Scientist: The target is PilT, a twitching motility protein from Gammaproteobacteria. Its sequence, possibly a single domain, is: MKRLLLDTHALLWWLIDDACLGANAKRQIADPSNAVYVSAASIWEISIKQALGKLTLPEDIFTIIEAEDFLPLPMDAFHCQQAGQLPPHHQDPFDRMLIAQAQAEGLTLISADAVFPQYGIRVADARR

The starting antibody Fv is: VH: EVQLVQSGAEVKKPGESLKISCKGSGYRSSMRIIGWVRQMPGKGLEWMGIIFPYNSNTRYSPSFQGQVTISADKSISTAYLQWSSLKASDTAMYYCARSRSVLPLLAKFNYWGQGTLVTVSS VL: QSVLTQPPSVSGAPGQRVTISCTGSSSNIGAGAEVHWYQQLPGTAPKLLIYGDNNRPSGVPDRFSGSKSGTSASLAITGLQSEDEADYYCQSVDSSTGYLVFGGGTKLTVL

This is the structural model for those sequences.
């Protein structure tokens, strides 16, 4: 049993069956013995990008996400504090939150971002 | 593993009603998009329509609009295809298929049911 | 008539290369819509063979490949085997209507 956290791109690639999501990553997400988490930070990022016109998604994308067999991961004050204290390898606040949550909750992050392993967290490559 | 299991073969007369089913299992995601495809004897594949079970929205091929009703019950992961009045020209194999994409413009059918043979004759 | 045009049949000897064409229009393939390919073995349901123009699902041998140019797409099969004898269908989406469109199918015969 693995405890997986999807970064925002991996979540979207999973939902639209995008070829960027690798076969190994798909197998891990599809495995019912694994716990798959979606952070409130990813929900927030999608909401902002959709409002800015940077994502072309159905207007009911959040209802679609709720229909998936994912575990919601709320943000708490500890996550927020830890995200602010991270070394400055990454500047994106949404990604910093995901890193902090992966550290605090002991989650393996599914991501294609080459910077995330520099934080010493477990990262599964989303493209493989 | 992922399976789409369709209801069994049907032998009907013109004018009768019919509702056939397609039950999905083995996937941890939602039903996503379910499509129906007709294959007349010795002919190719014809797209009939798709349904988004999470909101029950449907999209029909122009050739099938008003000819059939596509519906779903997401609580039992089942999609349906139904006729109010069958015609002999409805004799065909009917497949359900599932797209993993939630976007209709990216729809492709990753998984297919085994097919339901419908025979309509006097 | 099918919206995407495929040859009704193609044939090849074992070990040879065959191609199956799929010709669309400016509103589907020509607008950049993805092309998917299905294999239907005799007496069975179709199965996804190639998606997103040239991607293979797990379990599909690399002797199957796809390509797309202009308003047309092509499925190539190398190292032809008797088990490849099947009907092959291309599929896309019309960008203006959002309707799914299929080719008429191509029967592949292995000599």

Which site does it address?

Colleague: A patch of helices and loops where hydrophobic L15, I16 and I64 lie among acidic D17, D60, E68 and D69. Target residues carry no prefix, while H: and L: mark the antibody's heavy and light chains, each numbered sequentially. All structures and outcomes here are predictions, and real binding may differ.

Scientist: H:L106 rests against I16, H:N110 hydrogen-bonds to D17, and L:Y51 lies on A19. Should H:L106V+H:N110R+L:Y51G go into affinity maturation?

Colleague: No; it is predicted to undermine binding. No reliable pose emerges. Shrinking two contact side chains may cost packing, but no substitution can be singled out.

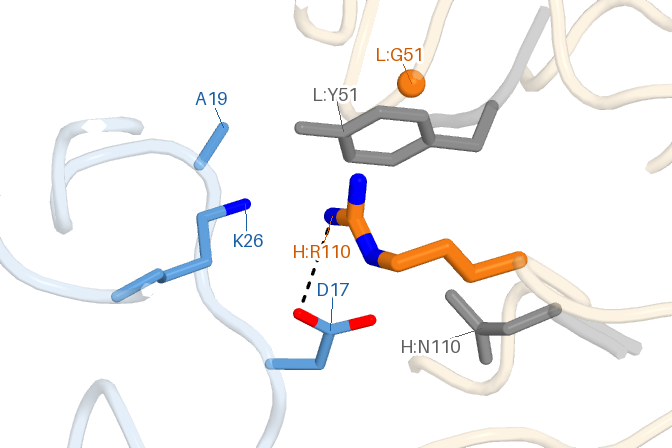
H:N110R and L:Y51G near D17, A19 and K26, with old side chains gray, new ones orange and target residues blue. The close-ups each come from a single predicted structure, whose polar contacts are dashed; the text counts only contacts that most of the models share.

Scientist: H:S29 touches E68, H:R32 forms a salt bridge with it, and H:N110 bonds to D17. Is H:S29R+H:R32F+H:N110H an improvement over the running best?

Colleague: No, it's a predicted step backward. Its placement is uncertain, though phenylalanine cannot pair with an acid, which may contribute.

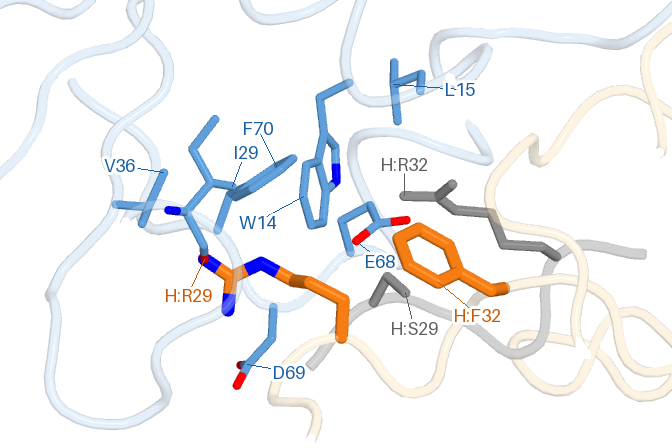
H:S29R and H:R32F near L15, E68 and D69.

Scientist: H:N55 hydrogen-bonds to D60, H:R100 contacts W14 and pairs with D17, H:S101 bonds to the I16 backbone, and L:N55 touches A19. True or false: H:N55G+H:R100Y+H:S101N+L:N55S changes binding very little.

Colleague: False; predicted binding deteriorates sharply. Without a dependable pose, I can only suspect that too many polar contacts are disturbed at once.

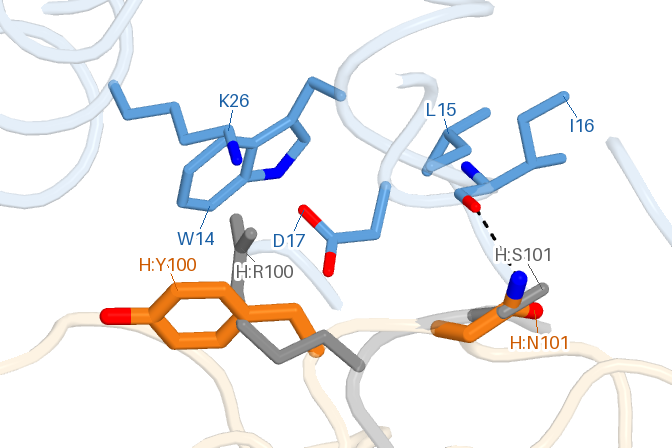
H:R100Y and H:S101N near W14, I16 and D17.

Scientist: H:S30 has no stable contact, H:R32 pairs with E68, and H:L103 sits against I16 and P58. Summarise the consequence of H:S30T+H:R32F+H:L103Y.

Colleague: Reduced binding is expected, and the new contacts are unclear. Losing the salt bridge is again a candidate, as is a poor fit for the larger tyrosine.

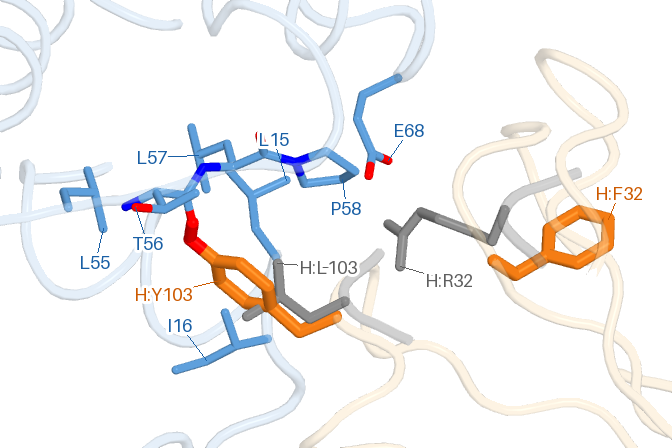
H:L103Y and H:R32F near I16, P58 and E68.

Scientist: Now add a change at L:E34, which has no steady target partner. Should H:S30T+H:R32F+H:L103Y+L:E34N go forward?

Colleague: No; it is predicted to undermine binding severely. L:E34N may add to the harm, but neither this variant nor the previous one has a pose trustworthy enough to show how.

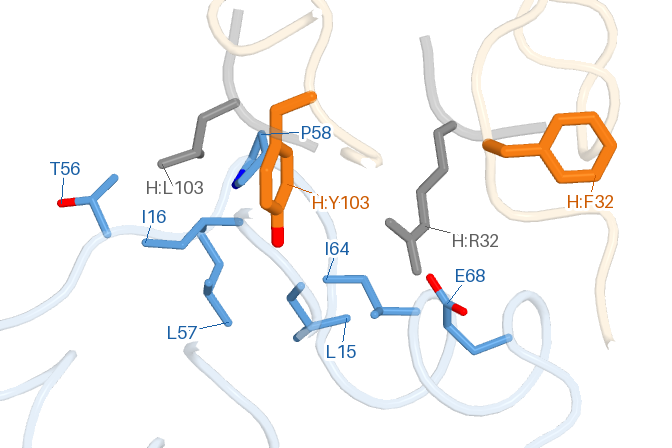
H:L103Y and H:R32F near I16, P58, I64 and E68.

Scientist: H:S29, in the first heavy-chain loop, lies against E68. Is H:S29G alone an improvement?

Colleague: Yes, a predicted improvement, and it becomes the running best. Glycine only grazes A67, E68 and D69, while H:R32 gains a hydrogen bond to the L15 backbone. A smaller, more flexible residue probably lets the loop settle better.

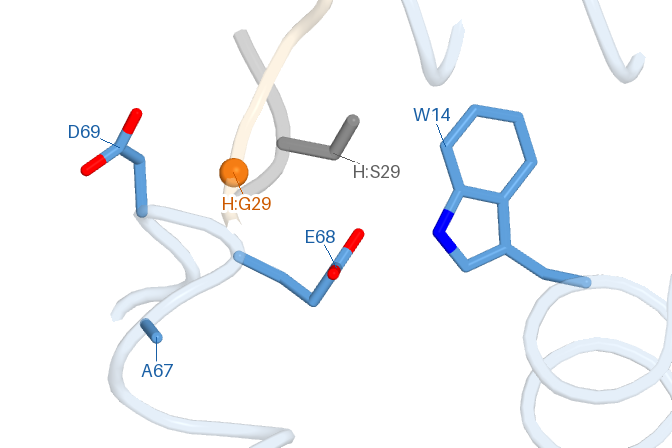
H:S29G near A67, E68 and D69.

Scientist: H:Y54 now leans on I64, H:L103 on I16, L57 and P58, and L:N55 on A19. True or false: H:Y54N+H:L103I+L:N55D makes little difference.

Colleague: False; modelled binding deteriorates. H:N54 leaves I64 and merely brushes A67, H:I103 loses L57, and H:N55 gains a bond to D60. L:D55 keeps A19. Reduced hydrophobic packing may outweigh the added bond.

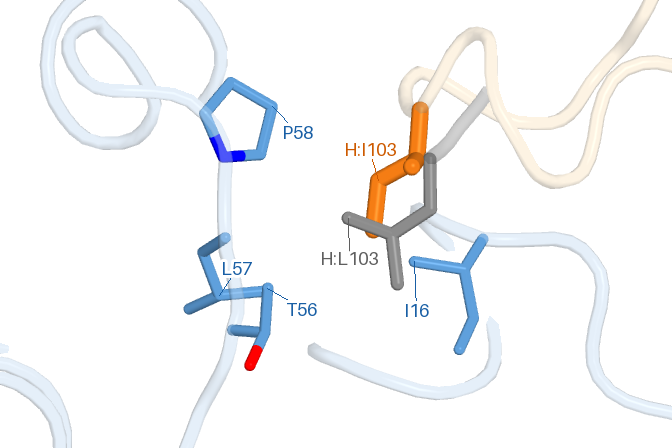
H:L103I near I16, L57 and P58.

Scientist: H:R28 bonds to the I29 backbone and touches D69, H:Y54 meets I64, and H:L106 meets I16. What is the consequence of H:R28G+H:Y54W+H:L106I?

Colleague: Reduced binding, by prediction. Tryptophan keeps I64, and both it and H:N55 bond to D60. However, glycine only skims A30, isoleucine scarcely reaches I16, and L:Y51 loses a hydrogen bond to K26. Those losses plausibly dominate.

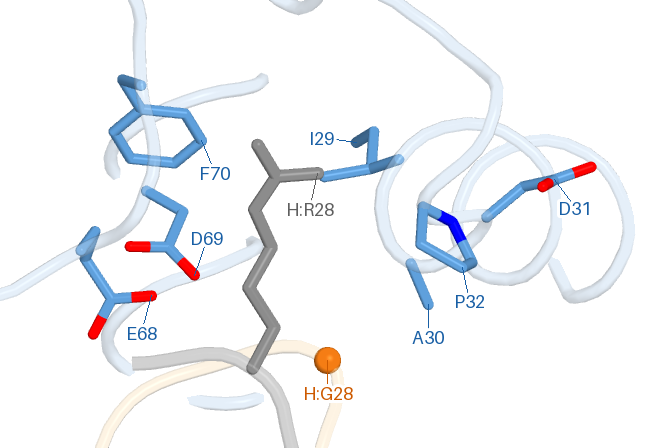
H:R28G near I29, A30 and D69.

Scientist: H:G29 grazes A67 through D69, H:R32 holds L15 and E68, H:K108 pairs with D17, and L:Y99 has no stable contact. Should H:G29S+H:R32G+H:K108R+L:Y99N go into maturation?

Colleague: No; it is expected to weaken binding. H:R108 preserves the D17 interactions and H:S29 still only grazes, but H:G32 loses both partners. Elsewhere, contacts with L57 and K26 vanish as others form with D60. Removing H:R32 and undoing the helpful glycine are the likeliest causes.

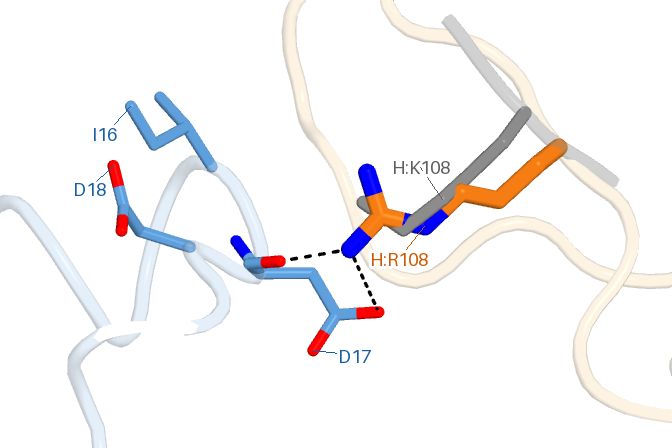
H:K108R near I16, D17 and D18.

Scientist: H:R100 and H:K108 both form salt bridges with D17, and H:R100 also touches W14 and bonds to its backbone. H:N57 and L:D53 lack steady contacts. Does H:N57D+H:R100Q+H:K108R+L:D53N improve on the running best?

Colleague: Yes, predicted binding improves, and all four are carried forward. Glutamine simply rests on D17, H:R108 keeps the salt bridge and a backbone hydrogen bond there, and H:F52 gains contact with I64. Perhaps one positive partner suffices for D17, but the credit cannot be divided.

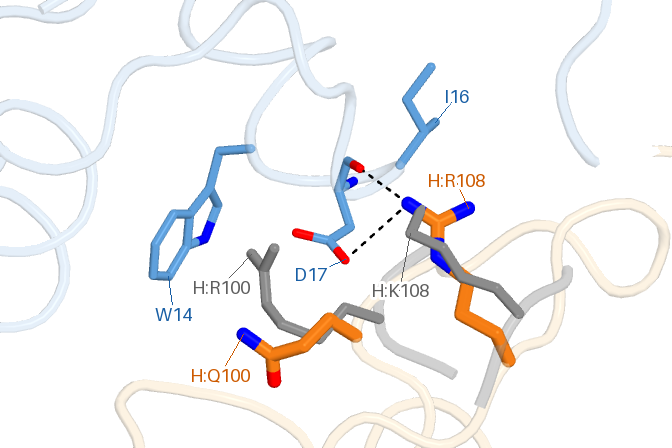
H:R100Q and H:K108R near W14, I16 and D17.

Scientist: H:A107, in the third heavy-chain loop, makes no lasting target contact. True or false: H:A107L changes binding very little.

Colleague: True, as modelled, so the running best stays. Leucine finds no partner either, which may explain the tolerance. The contacts of H:F52 with I64 and H:Y54 with T63 disappear without evident cost.

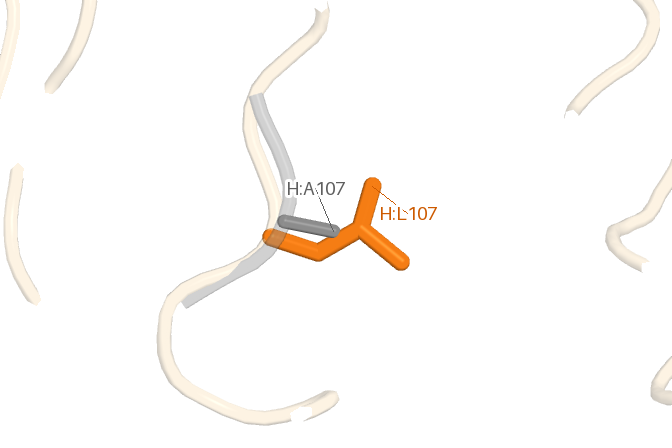
H:A107L, with no target residue close enough to draw.

Scientist: H:R28 now bonds to the backbones of I29, D31, N34 and D69. H:S30 touches A67 and bonds to E68, H:Q100 rests on D17, and H:S101 bonds to the I16 backbone. Summarise the effect of H:R28Y+H:S30V+H:Q100W+H:S101F.

Colleague: Greatly reduced binding is predicted, with no settled pose. These more hydrophobic side chains probably cannot replace the hydrogen bonds, and the rings may crowd the interface.

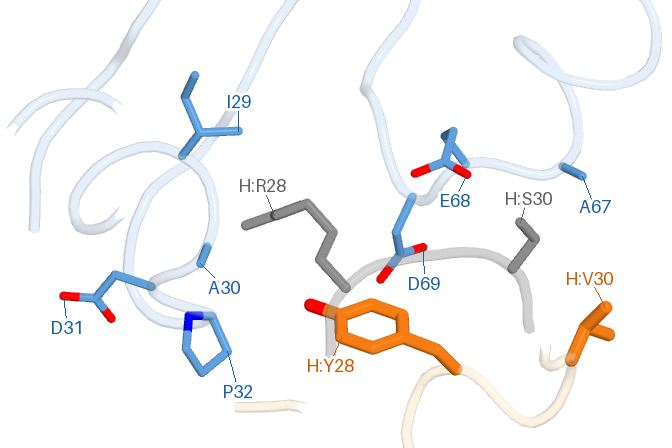
H:R28Y and H:S30V, laid onto the earlier design's pose, near I29, D31, E68 and D69.

Scientist: L:S95, in the third light-chain loop, has no regular target partner. Should L:S95A go into maturation?

Colleague: Optional; computed binding seems unaffected, and it is not kept. Alanine likewise stays off the target. H:S30 gains a backbone hydrogen bond with E68 and H:R28 loses packing against D69, apparently with little net effect.

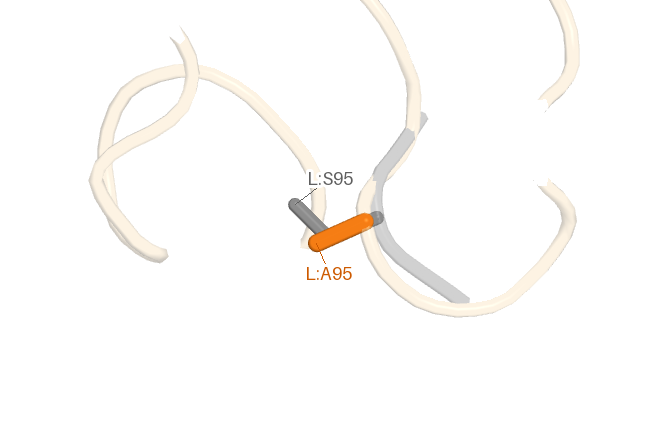
L:S95A, with no target residue near enough to show.

Scientist: H:F52 lies against I64, while H:P104 and L:A33 have no steady contacts. Is H:F52L+H:P104I+L:A33V an improvement?

Colleague: Yes, a predicted improvement, making it the running best. None of the new residues steadily touches the target, so the contacts don't explain the gain. A change in loop shape or internal packing is possible.

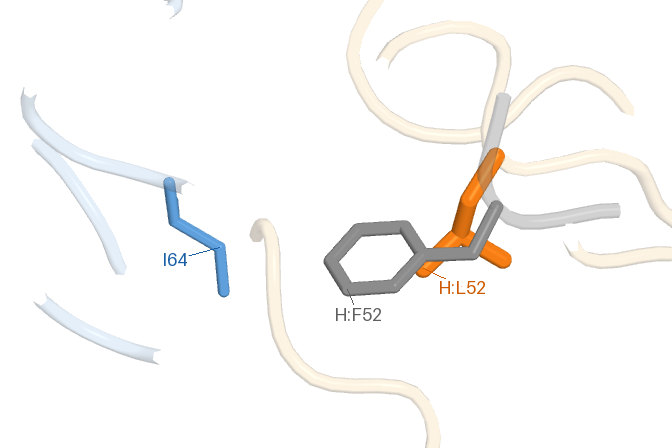
H:F52L near I64.

Scientist: H:V102 nestles against L15 and I64, and its backbone hydrogen-bonds to that of L15. True or false: H:V102P changes binding very little.

Colleague: False; predicted binding deteriorates greatly. Proline keeps I64 but loses L15 entirely. H:S101 also loses its I16 bond, and H:S30 its A67 contact. Proline has no backbone NH to donate and restricts the chain, which probably breaks the backbone pairing.

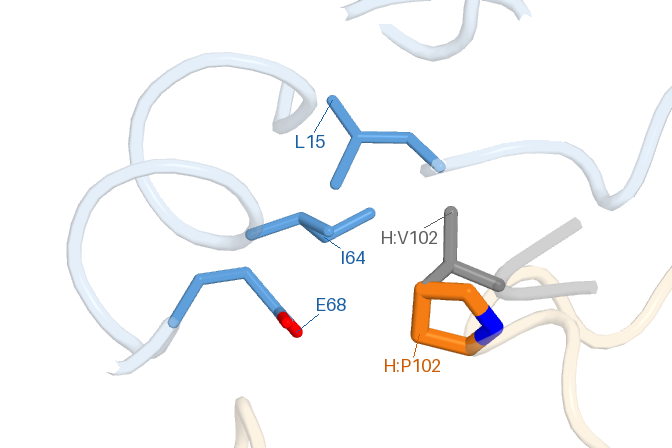
H:V102P near L15, I64 and E68.

Scientist: H:Q100 touches D17, H:V102 holds L15 and I64, and H:R108 supplies the D17 salt bridge. Summarise the consequence of H:Q100H+H:V102L+H:R108N.

Colleague: Much weaker predicted binding. Leucine retains valine's contacts and histidine adds W14, but asparagine hardly reaches D17. Packing on V36, T63 and A67 also goes, while L57 is regained. Leaving D17 without its salt bridge is a likely cause, though it isn't isolated.

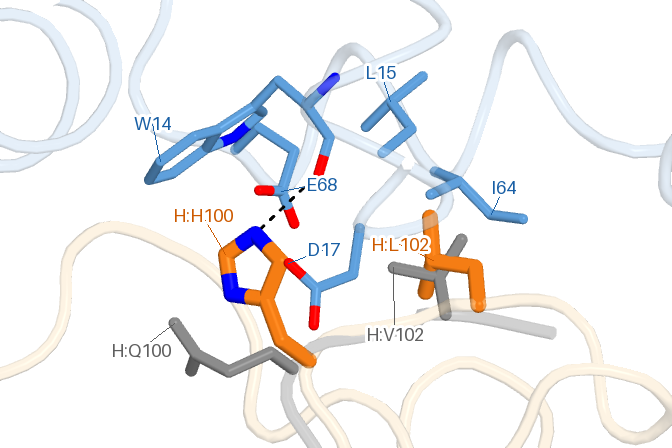
H:V102L and H:Q100H near W14, L15, D17 and I64.

Scientist: Which design is best overall?

Colleague: The one carrying H:S29G+H:F52L+H:N57D+H:R100Q+H:P104I+H:K108R+L:A33V+L:D53N. Its interface is confidently modelled, and it is predicted to bind far better than the start. Its sequence is: VH: EVQLVQSGAEVKKPGESLKISCKGSGYRGSMRIIGWVRQMPGKGLEWMGIILPYNSDTRYSPSFQGQVTISADKSISTAYLQWSSLKASDTAMYYCARSQSVLILLARFNYWGQGTLVTVSS VL: QSVLTQPPSVSGAPGQRVTISCTGSSSNIGAGVEVHWYQQLPGTAPKLLIYGNNNRPSGVPDRFSGSKSGTSASLAITGLQSEDEADYYCQSVDSSTGYLVFGGGTKLTVL

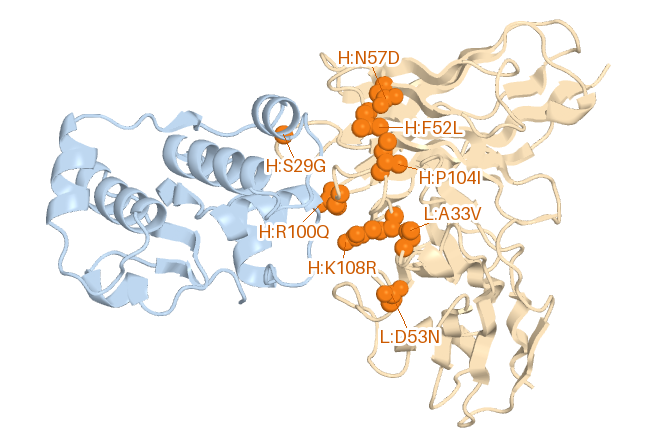
The whole final complex, with the target pale blue, the binder pale orange and side chains that differ from the start as orange spheres.

Scientist: So what does this target want from a binder?

Colleague: The predictions favor a third heavy-chain loop that hydrogen-bonds to the L15 and I16 backbone through H:V102 and H:S101, with aliphatic side chains at H:102, H:103 and H:106 covering the hydrophobic patch. Around it, they favor a positive residue at H:108 for D17, arginine at H:32 for E68, arginine at H:28 to reach the target's backbone, and an aromatic at H:54 against I64. Glycine is preferred over serine at H:29.

They argue most directly against proline at H:102. Variants that remove those positive anchors, put a ring at H:100, or enlarge H:S101 also fare poorly, though that evidence comes from combined substitutions and is less certain.